# Mutating a minibinder against biotin carboxyl carrier protein

The target is the biotin carboxyl carrier protein of acetyl-CoA carboxylase from Oscillospiraceae.

Target sequence: MSELNFTPDSIRDLIELVSEKHLSSFKIEQGDFKLEIQGEQRQATPVPAAVGAAPILQEIPQGAPQKPAGREVKSPIVGTFYSRPAPEKPAFAPVGSQVKKGDTLYIIESMKLMNEVASEFDGVVAEYYVQDGDPVEYGQPILRLE

Starting binder sequence: MLDEIYKELHEGIKIIQEAFGGKKNYYYYRKLANYYEDSYYFLMYILENYGDKMSEEDRKDLIKGILEVFKMYRFQIKKIKKIKAKLAAQ

Predicted structure:
Amino acid sequence: MSELNFTPDSIRDLIELVSEKHLSSFKIEQGDFKLEIQGEQRQATPVPAAVGAAPILQEIPQGAPQKPAGREVKSPIVGTFYSRPAPEKPAFAPVGSQVKKGDTLYIIESMKLMNEVASEFDGVVAEYYVQDGDPVEYGQPILRLE
Amino acid sequence: MLDEIYKELHEGIKIIQEAFGGKKNYYYYRKLANYYEDSYYFLMYILENYGDKMSEEDRKDLIKGILEVFKMYRFQIKKIKKIKAKLAAQ
């Protein structure tokens, strides 16, 4: 096994980088600095939803079909999209395939880690909006289930 | 060792996403861009100083990781440029 030897300068640089990352997280974890996240939460302004909701409600069953175009499955993290576990393997859920809740649909690679995204619903894969190797952002629609 | 480094860098991405609560404004993309830039330099530092001490397979994997990080940095910069262009057009 090769031994990884850090010089004093490289260790200092590594510590500084890790400290900068941890200082950001550390501020979040130190209670008072959750106010910085709470400042972002402060921008999560008052919930307008129920405000002045005169109970007209339509009484139209809004629990009726969620149709317009089925359901979009969105990326849970920024990263790179892949429809298959490896280049030589078949796609998890090709267009037209039937999937069940819990079935793996695709992965998002982030920092060399493969994040599997499972279906939250039963359905048929109608289309993909992205291709293997495409960068995607948090919340980006990836595919549609019918 | 590389696996642990990747895990820590990935956790930083998740922390940034959660901190912005799903908002994807200029500050979100700037924070991500800065993070990918820092991750790039950190991984380049590892390659430059420890690349000869790791297996060839690990070194190739690290190079792929560096390239991925750089591409993701560019992706955030593209988002920032789009935001600036929209503001300038108003």

All structures and binding effects described here are computed predictions, not measurements.

## Variant 1: Q76K

Q76K greatly reduces predicted binding relative to the starting design. Binder Gln76, in helix 3, only grazes target Val78, and with lysine there the complex cannot be modelled reliably. A charge may be poorly tolerated beside this nonpolar residue.

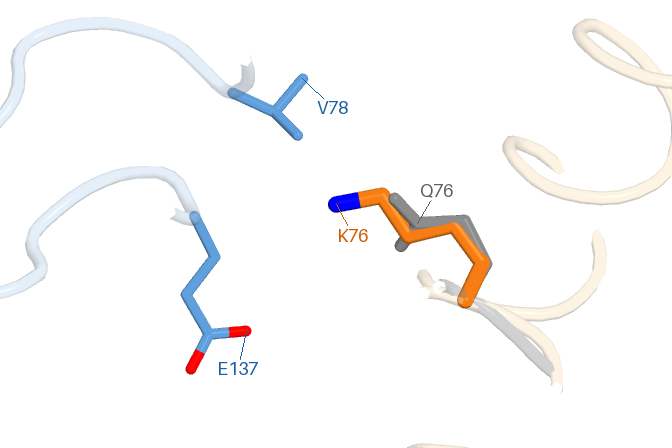
Q76K is overlaid on the earlier pose near target Val78 and Glu137, with the old side chain gray, the new one orange and target residues blue. Here and below, any dashes link polar atoms that lie close in one sampled model; a bond that most other predictions lack is treated as absent in the text.

## Variant 2: S39D and D61S

With S39D and D61S, the binder ranks far lower than the start and has no dependable pose. Serine cannot keep the salt bridge from Asp61 in helix 3 to target Lys112, while S39D puts a charge in helix 2 beside target Met111. Either change could be responsible.

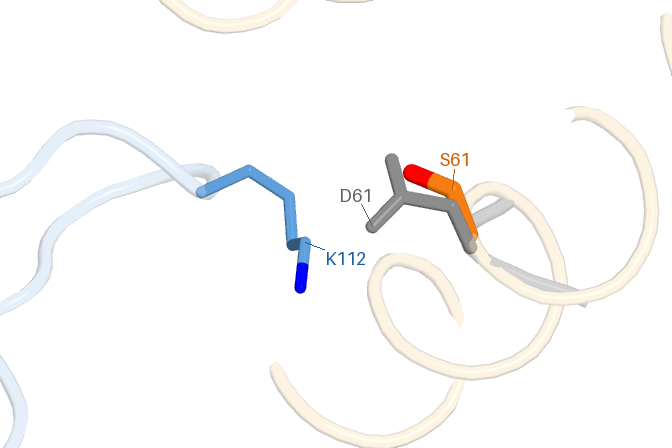
D61S is overlaid on the earlier pose beside target Lys112.

## Variant 3: E68Q

E68Q leaves predicted binding essentially unchanged and is not kept. Binder Glu68, in helix 3, lies near the like charge of target Glu109, so neutral glutamine should relieve repulsion. The pose also shifts: binder Lys71 gains contact with target Pro135, while binder Tyr6 loses target Met111. These effects may cancel.

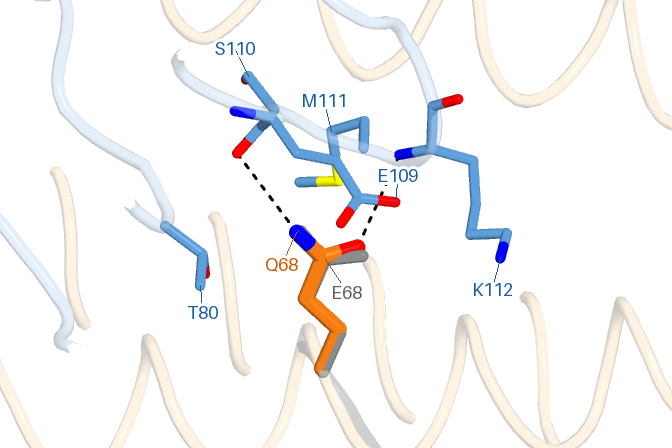
E68Q is shown in the new pose near target Glu109, Met111 and Lys112.

## Variant 4: Y28K and F75Y

Y28K and F75Y sharply reduce predicted binding, leaving no reliable complex. In the starting binder, Tyr28 in helix 2 brushes target Tyr138, and Phe75 in helix 3 rests against target Pro135, Val136 and Glu137. An added hydroxyl may fit that patch poorly, but its effect cannot be separated from the new lysine's.

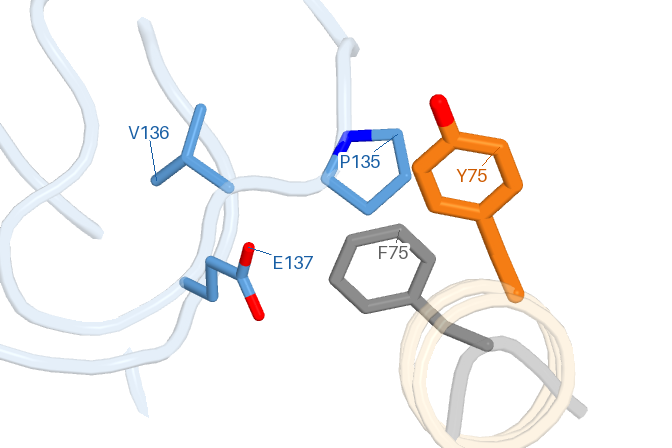
F75Y is overlaid on the earlier pose against target Pro135, Val136 and Glu137.

## Variant 5: H10F, Y29S, K31R and D61A

The combination of H10F, Y29S, K31R and D61A ranks far lower, and its placement is uncertain. Binder His10, in helix 1, hydrogen-bonds to target Ser110 and Asn115, which a phenylalanine side chain cannot do. Serine probably falls short of target Glu137, the hydrogen-bond partner of binder Tyr29 in helix 2, and alanine cannot pair with target Lys112. Binder Lys31 has no persistent contact, so the three polar losses are the likelier explanation.

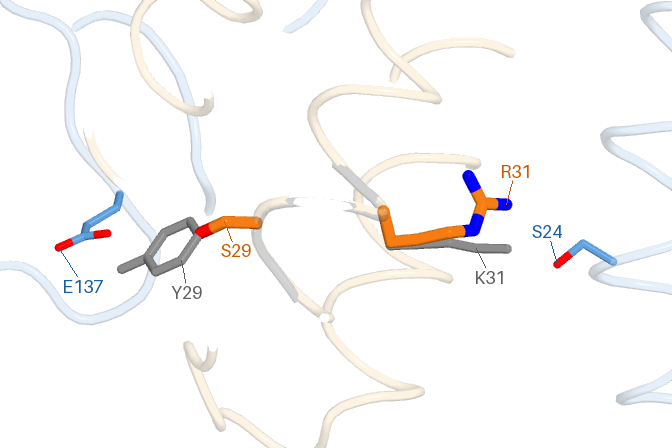
K31R and Y29S are overlaid on the earlier pose with target Ser24 and Glu137.

## Variant 6: Q17N and L32F

Predicted binding is greatly reduced by Q17N with L32F, and no trustworthy pose emerges. Binder Gln17, in helix 1, hydrogen-bonds to the backbone of target Pro76 and Val78. Asparagine has the same amide but may be too short to reach. Alternatively, phenylalanine in helix 2 may crowd target Val78, which binder Leu32 only skims.

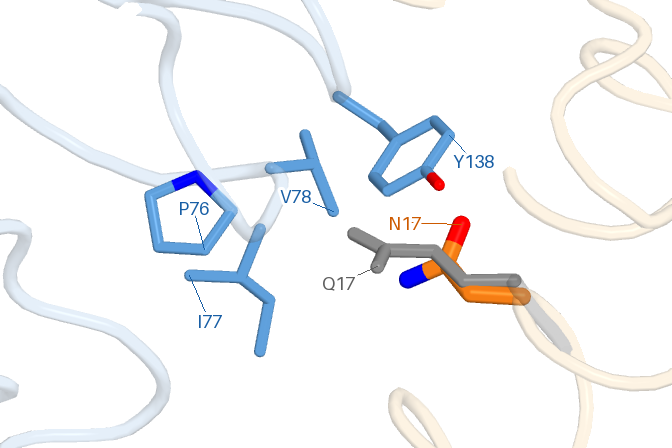
Q17N is overlaid on the earlier pose near target Pro76, Ile77, Val78 and Tyr138.

## Variant 7: K84L

K84L improves predicted binding and replaces the start as the best design so far. Binder Lys84, late in helix 3, has no lasting target contact, whereas leucine lightly touches target Pro46 and Pro48 in a shifted pose. A nonpolar side chain suits proline rings, but such faint contacts do not fully explain the gain.

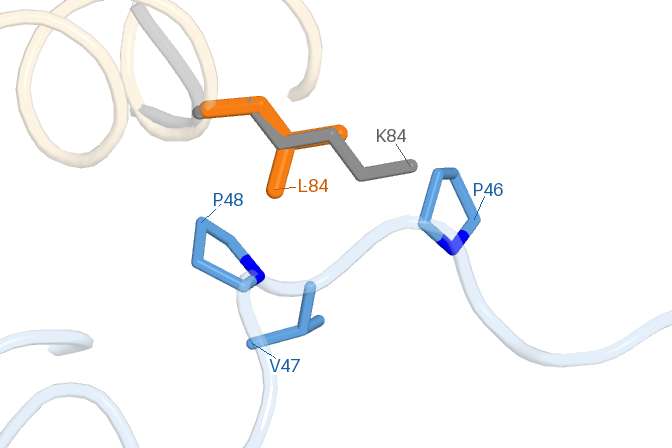
K84L is shown in the new pose near target Pro46, Val47 and Pro48.

## Variant 8: R30A, Y45W, F75R and K79D

Adding R30A, Y45W, F75R and K79D ranks far lower than K84L alone and gives no reliable pose. Binder Arg30 and Tyr45, in helix 2, have no persistent contacts to lose. In helix 3, F75R removes the ring lying on target Pro135 and Val136, and K79D swaps the salt-bridge partner of target Glu137 for a like charge. Both are plausible causes, though neither is isolated.

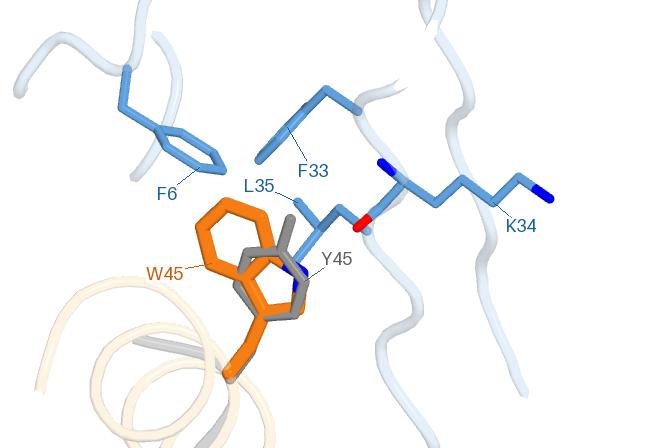
Y45W is overlaid on the earlier pose near target Phe6, Phe33, Lys34 and Leu35.

## Variant 9: H10Q and K24L

Together, H10Q and K24L improve predicted binding and join K84L in the best design so far. Like histidine, binder Gln10 lies against target Ile77, Met111 and Leu113 and hydrogen-bonds to Ser110, now packing against that serine and bonding to its backbone. In the binder loop, Leu24 keeps contact with target Glu137 but gives up lysine's hydrogen bond to the target Tyr138 backbone. The pose shifts, settling binder Leu32 onto target Val78. Closer packing may explain the gain, which could come from either mutation.

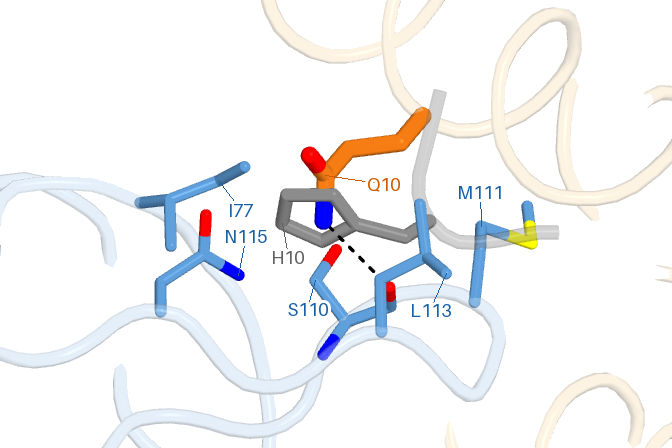
H10Q is shown among target Ile77, Ser110, Met111, Leu113 and Asn115.

## Variant 10: L9R, R30L, K64E and F70E

The variant with L9R, R30L, K64E and F70E ranks higher, and all four mutations are carried forward. In helix 3, K64E turns a glancing contact between like charges into a salt bridge with target Lys112, a plausible but unproven source of the gain.

Binder Arg9, in helix 1, touches target Met111 as leucine does, and position 30 still has no regular partner. F70E gives up contact with target Ile37, and binder Tyr35 and Tyr36 leave target Met111 as the pose moves, so those contacts appear dispensable here.

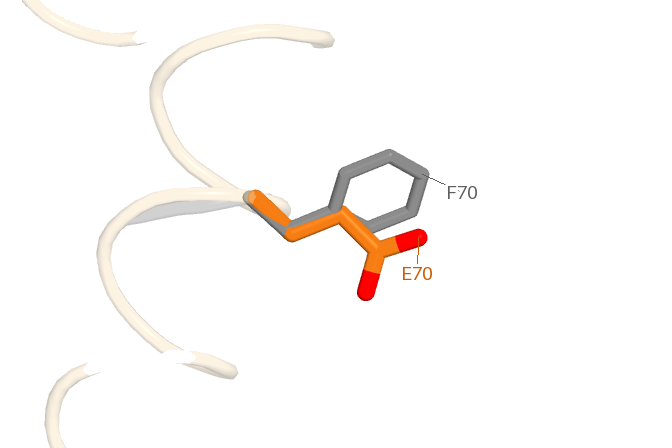
F70E is shown in the new pose, with no target residue near enough to draw.

## Variant 11: Q10Y, I13L, E64K and E68W

Q10Y, I13L, E64K and E68W greatly reduce predicted binding. Binder Tyr10 hydrogen-bonds to target Asn115 instead of the Ser110 backbone, and binder Leu13 meets target Val78 instead of Ile77. E64K breaks a salt bridge to target Lys112. Binder Trp68 bonds to target Thr80 but loses glutamate's hydrogen bonds to the backbone of target Met111 and Lys112.

In the shifted pose, binder Tyr6 also loses target Leu113, and target Val78 loses its hydrogen bond from binder Gln17 and its packing with binder Leu32. The new contacts apparently cannot offset so many losses.

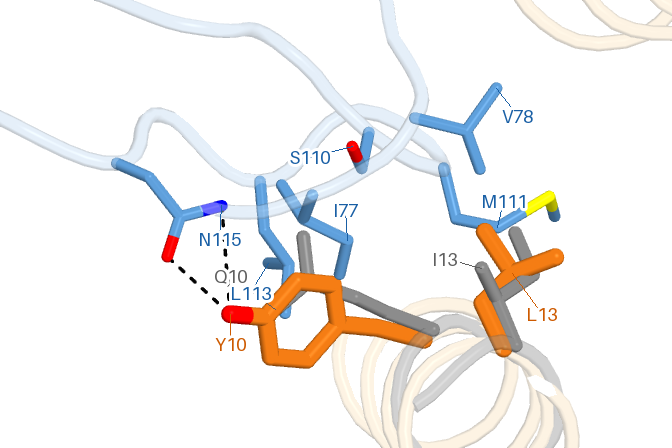
Q10Y and I13L are shown in the new pose near target Ile77, Val78, Ser110, Met111 and Asn115.

## Variant 12: E37R

With E37R, predicted binding is about the same, and the mutation is not kept. Although the pose shifts, neither side chain at this helix 2 position engages the target consistently, which probably explains why reversing the charge matters little.

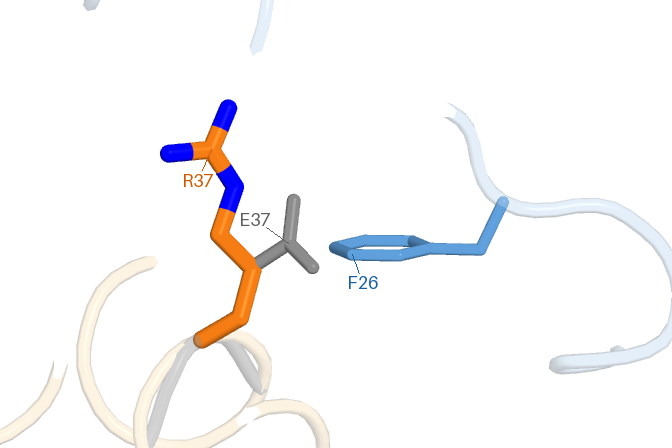
E37R is shown in the new pose with target Phe26.

## Variant 13: Y28A, D61N, V69H and F75L

Combining Y28A, D61N, V69H and F75L ranks far lower, with no dependable model of the complex. D61N removes a charge paired with target Lys112, and V69H puts a larger, polar ring where valine meets target Met111. F75L shrinks the side chain covering target Pro135 to Glu137, while Y28A removes a ring that grazes target Val78 and Tyr138. Any of these could contribute.

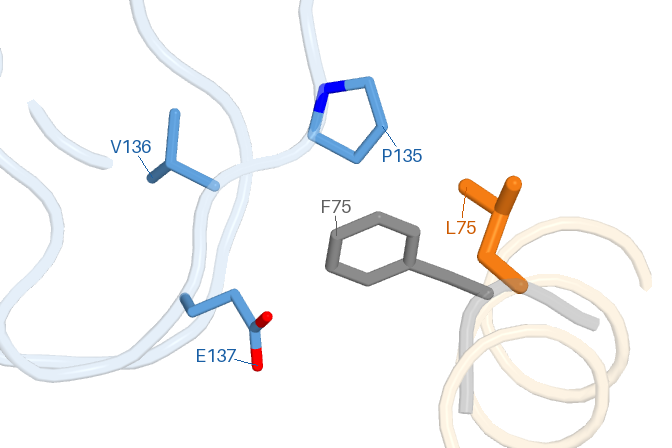
F75L is overlaid on the earlier pose against target Pro135, Val136 and Glu137.

## Variant 14: E37R and F42Q

Pairing E37R with F42Q leaves predicted binding effectively unchanged, so neither is retained. Both helix 2 positions lack stable target contacts before and after mutation. A shift brings binder Met44 against target Arg12, without evident benefit.

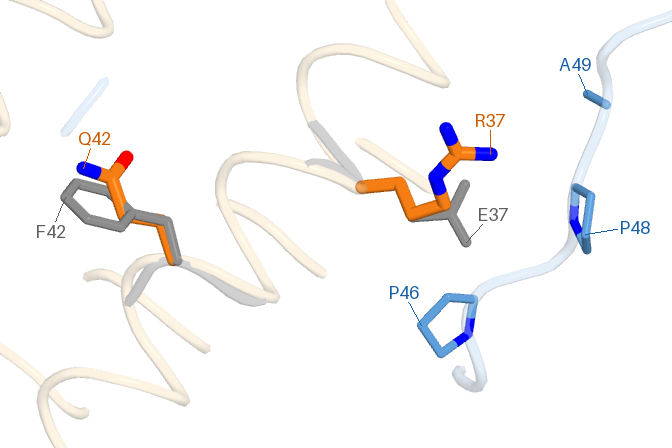
E37R and F42Q are shown in the new pose with target Pro46, Pro48 and Ala49.

## Variant 15: Y6F, Q17M, A19S and Q90N

Predicted binding is reduced by Y6F, Q17M, A19S and Q90N. Binder Met17 still touches target Ile77 and Tyr138 but lacks the amide that bonds to the target backbone. Binder Phe6, in helix 1, loses tyrosine's contact with target Leu113, while positions 19 and 90 remain unengaged.

As the pose moves, binder Asp61 loses its salt bridge, although binder Glu64 and Tyr45 gain packing against target Lys112 and Leu14, respectively. The polar losses may outweigh this packing.

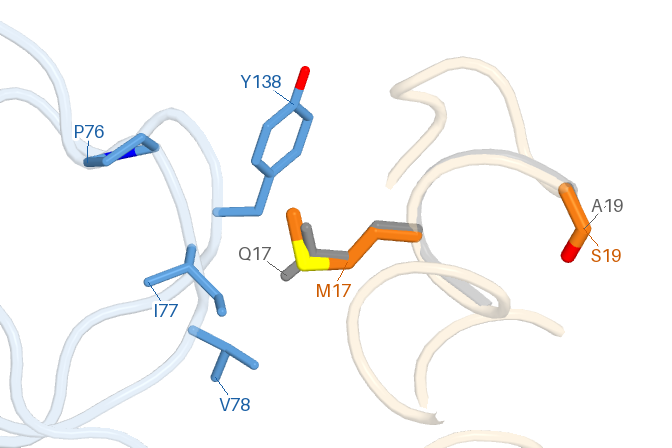
Q17M and A19S are shown in the new pose with target Pro76, Ile77, Val78 and Tyr138.

## Variant 16: K79L

K79L ranks lower than the best design so far. Binder Lys79, in helix 3, both lies against target Glu137 and forms a salt bridge with it. In a shifted pose, leucine keeps only the packing, which suggests that the positive charge matters.

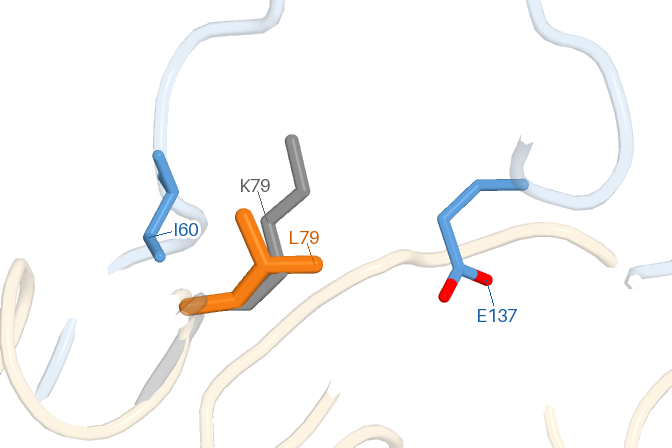
K79L is shown in the new pose near target Ile60 and Glu137.

## The final design and what the target wants

The best design is variant 10, which carries L9R, H10Q, K24L, R30L, K64E, F70E and K84L. It ranks far higher than the start, and its interface is predicted with confidence.

Final binder sequence: MLDEIYKERQEGIKIIQEAFGGKLNYYYYLKLANYYEDSYYFLMYILENYGDKMSEEDRKDLIEGILEVEKMYRFQIKKIKKILAKLAAQ

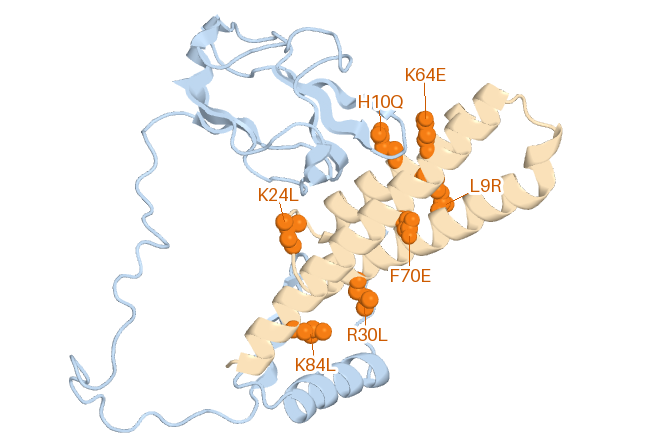
The final complex shows the target in pale blue and the binder in pale orange, with side chains that differ from the start as orange spheres.

The predictions favor a binder that covers target Ile77, Val78, Met111 and Leu113 with largely nonpolar side chains, here Tyr6, Ile13, Leu32 and Val69. Binder Met72 and aromatic Phe75 cover the patch around target Pro135. Glutamines at binder positions 10 and 17 combine packing with hydrogen bonds to the target backbone, which binder Glu68 also engages.

They also favor complementary charges: acidic residues at binder positions 61 and 64 for target Lys112, and lysine at 79 for target Glu137, which also hydrogen-bonds to binder Tyr29. Leucine is preferred to lysine at 84, while positions 37 and 42 tolerate the changes tried.

The clearest things to avoid are lysine at binder position 76 and loss of the positive charge at 79. Every variant replacing binder Gln17, Asp61 or Phe75 also ranks lower, so the predictions favor keeping them, although each is changed only alongside other mutations.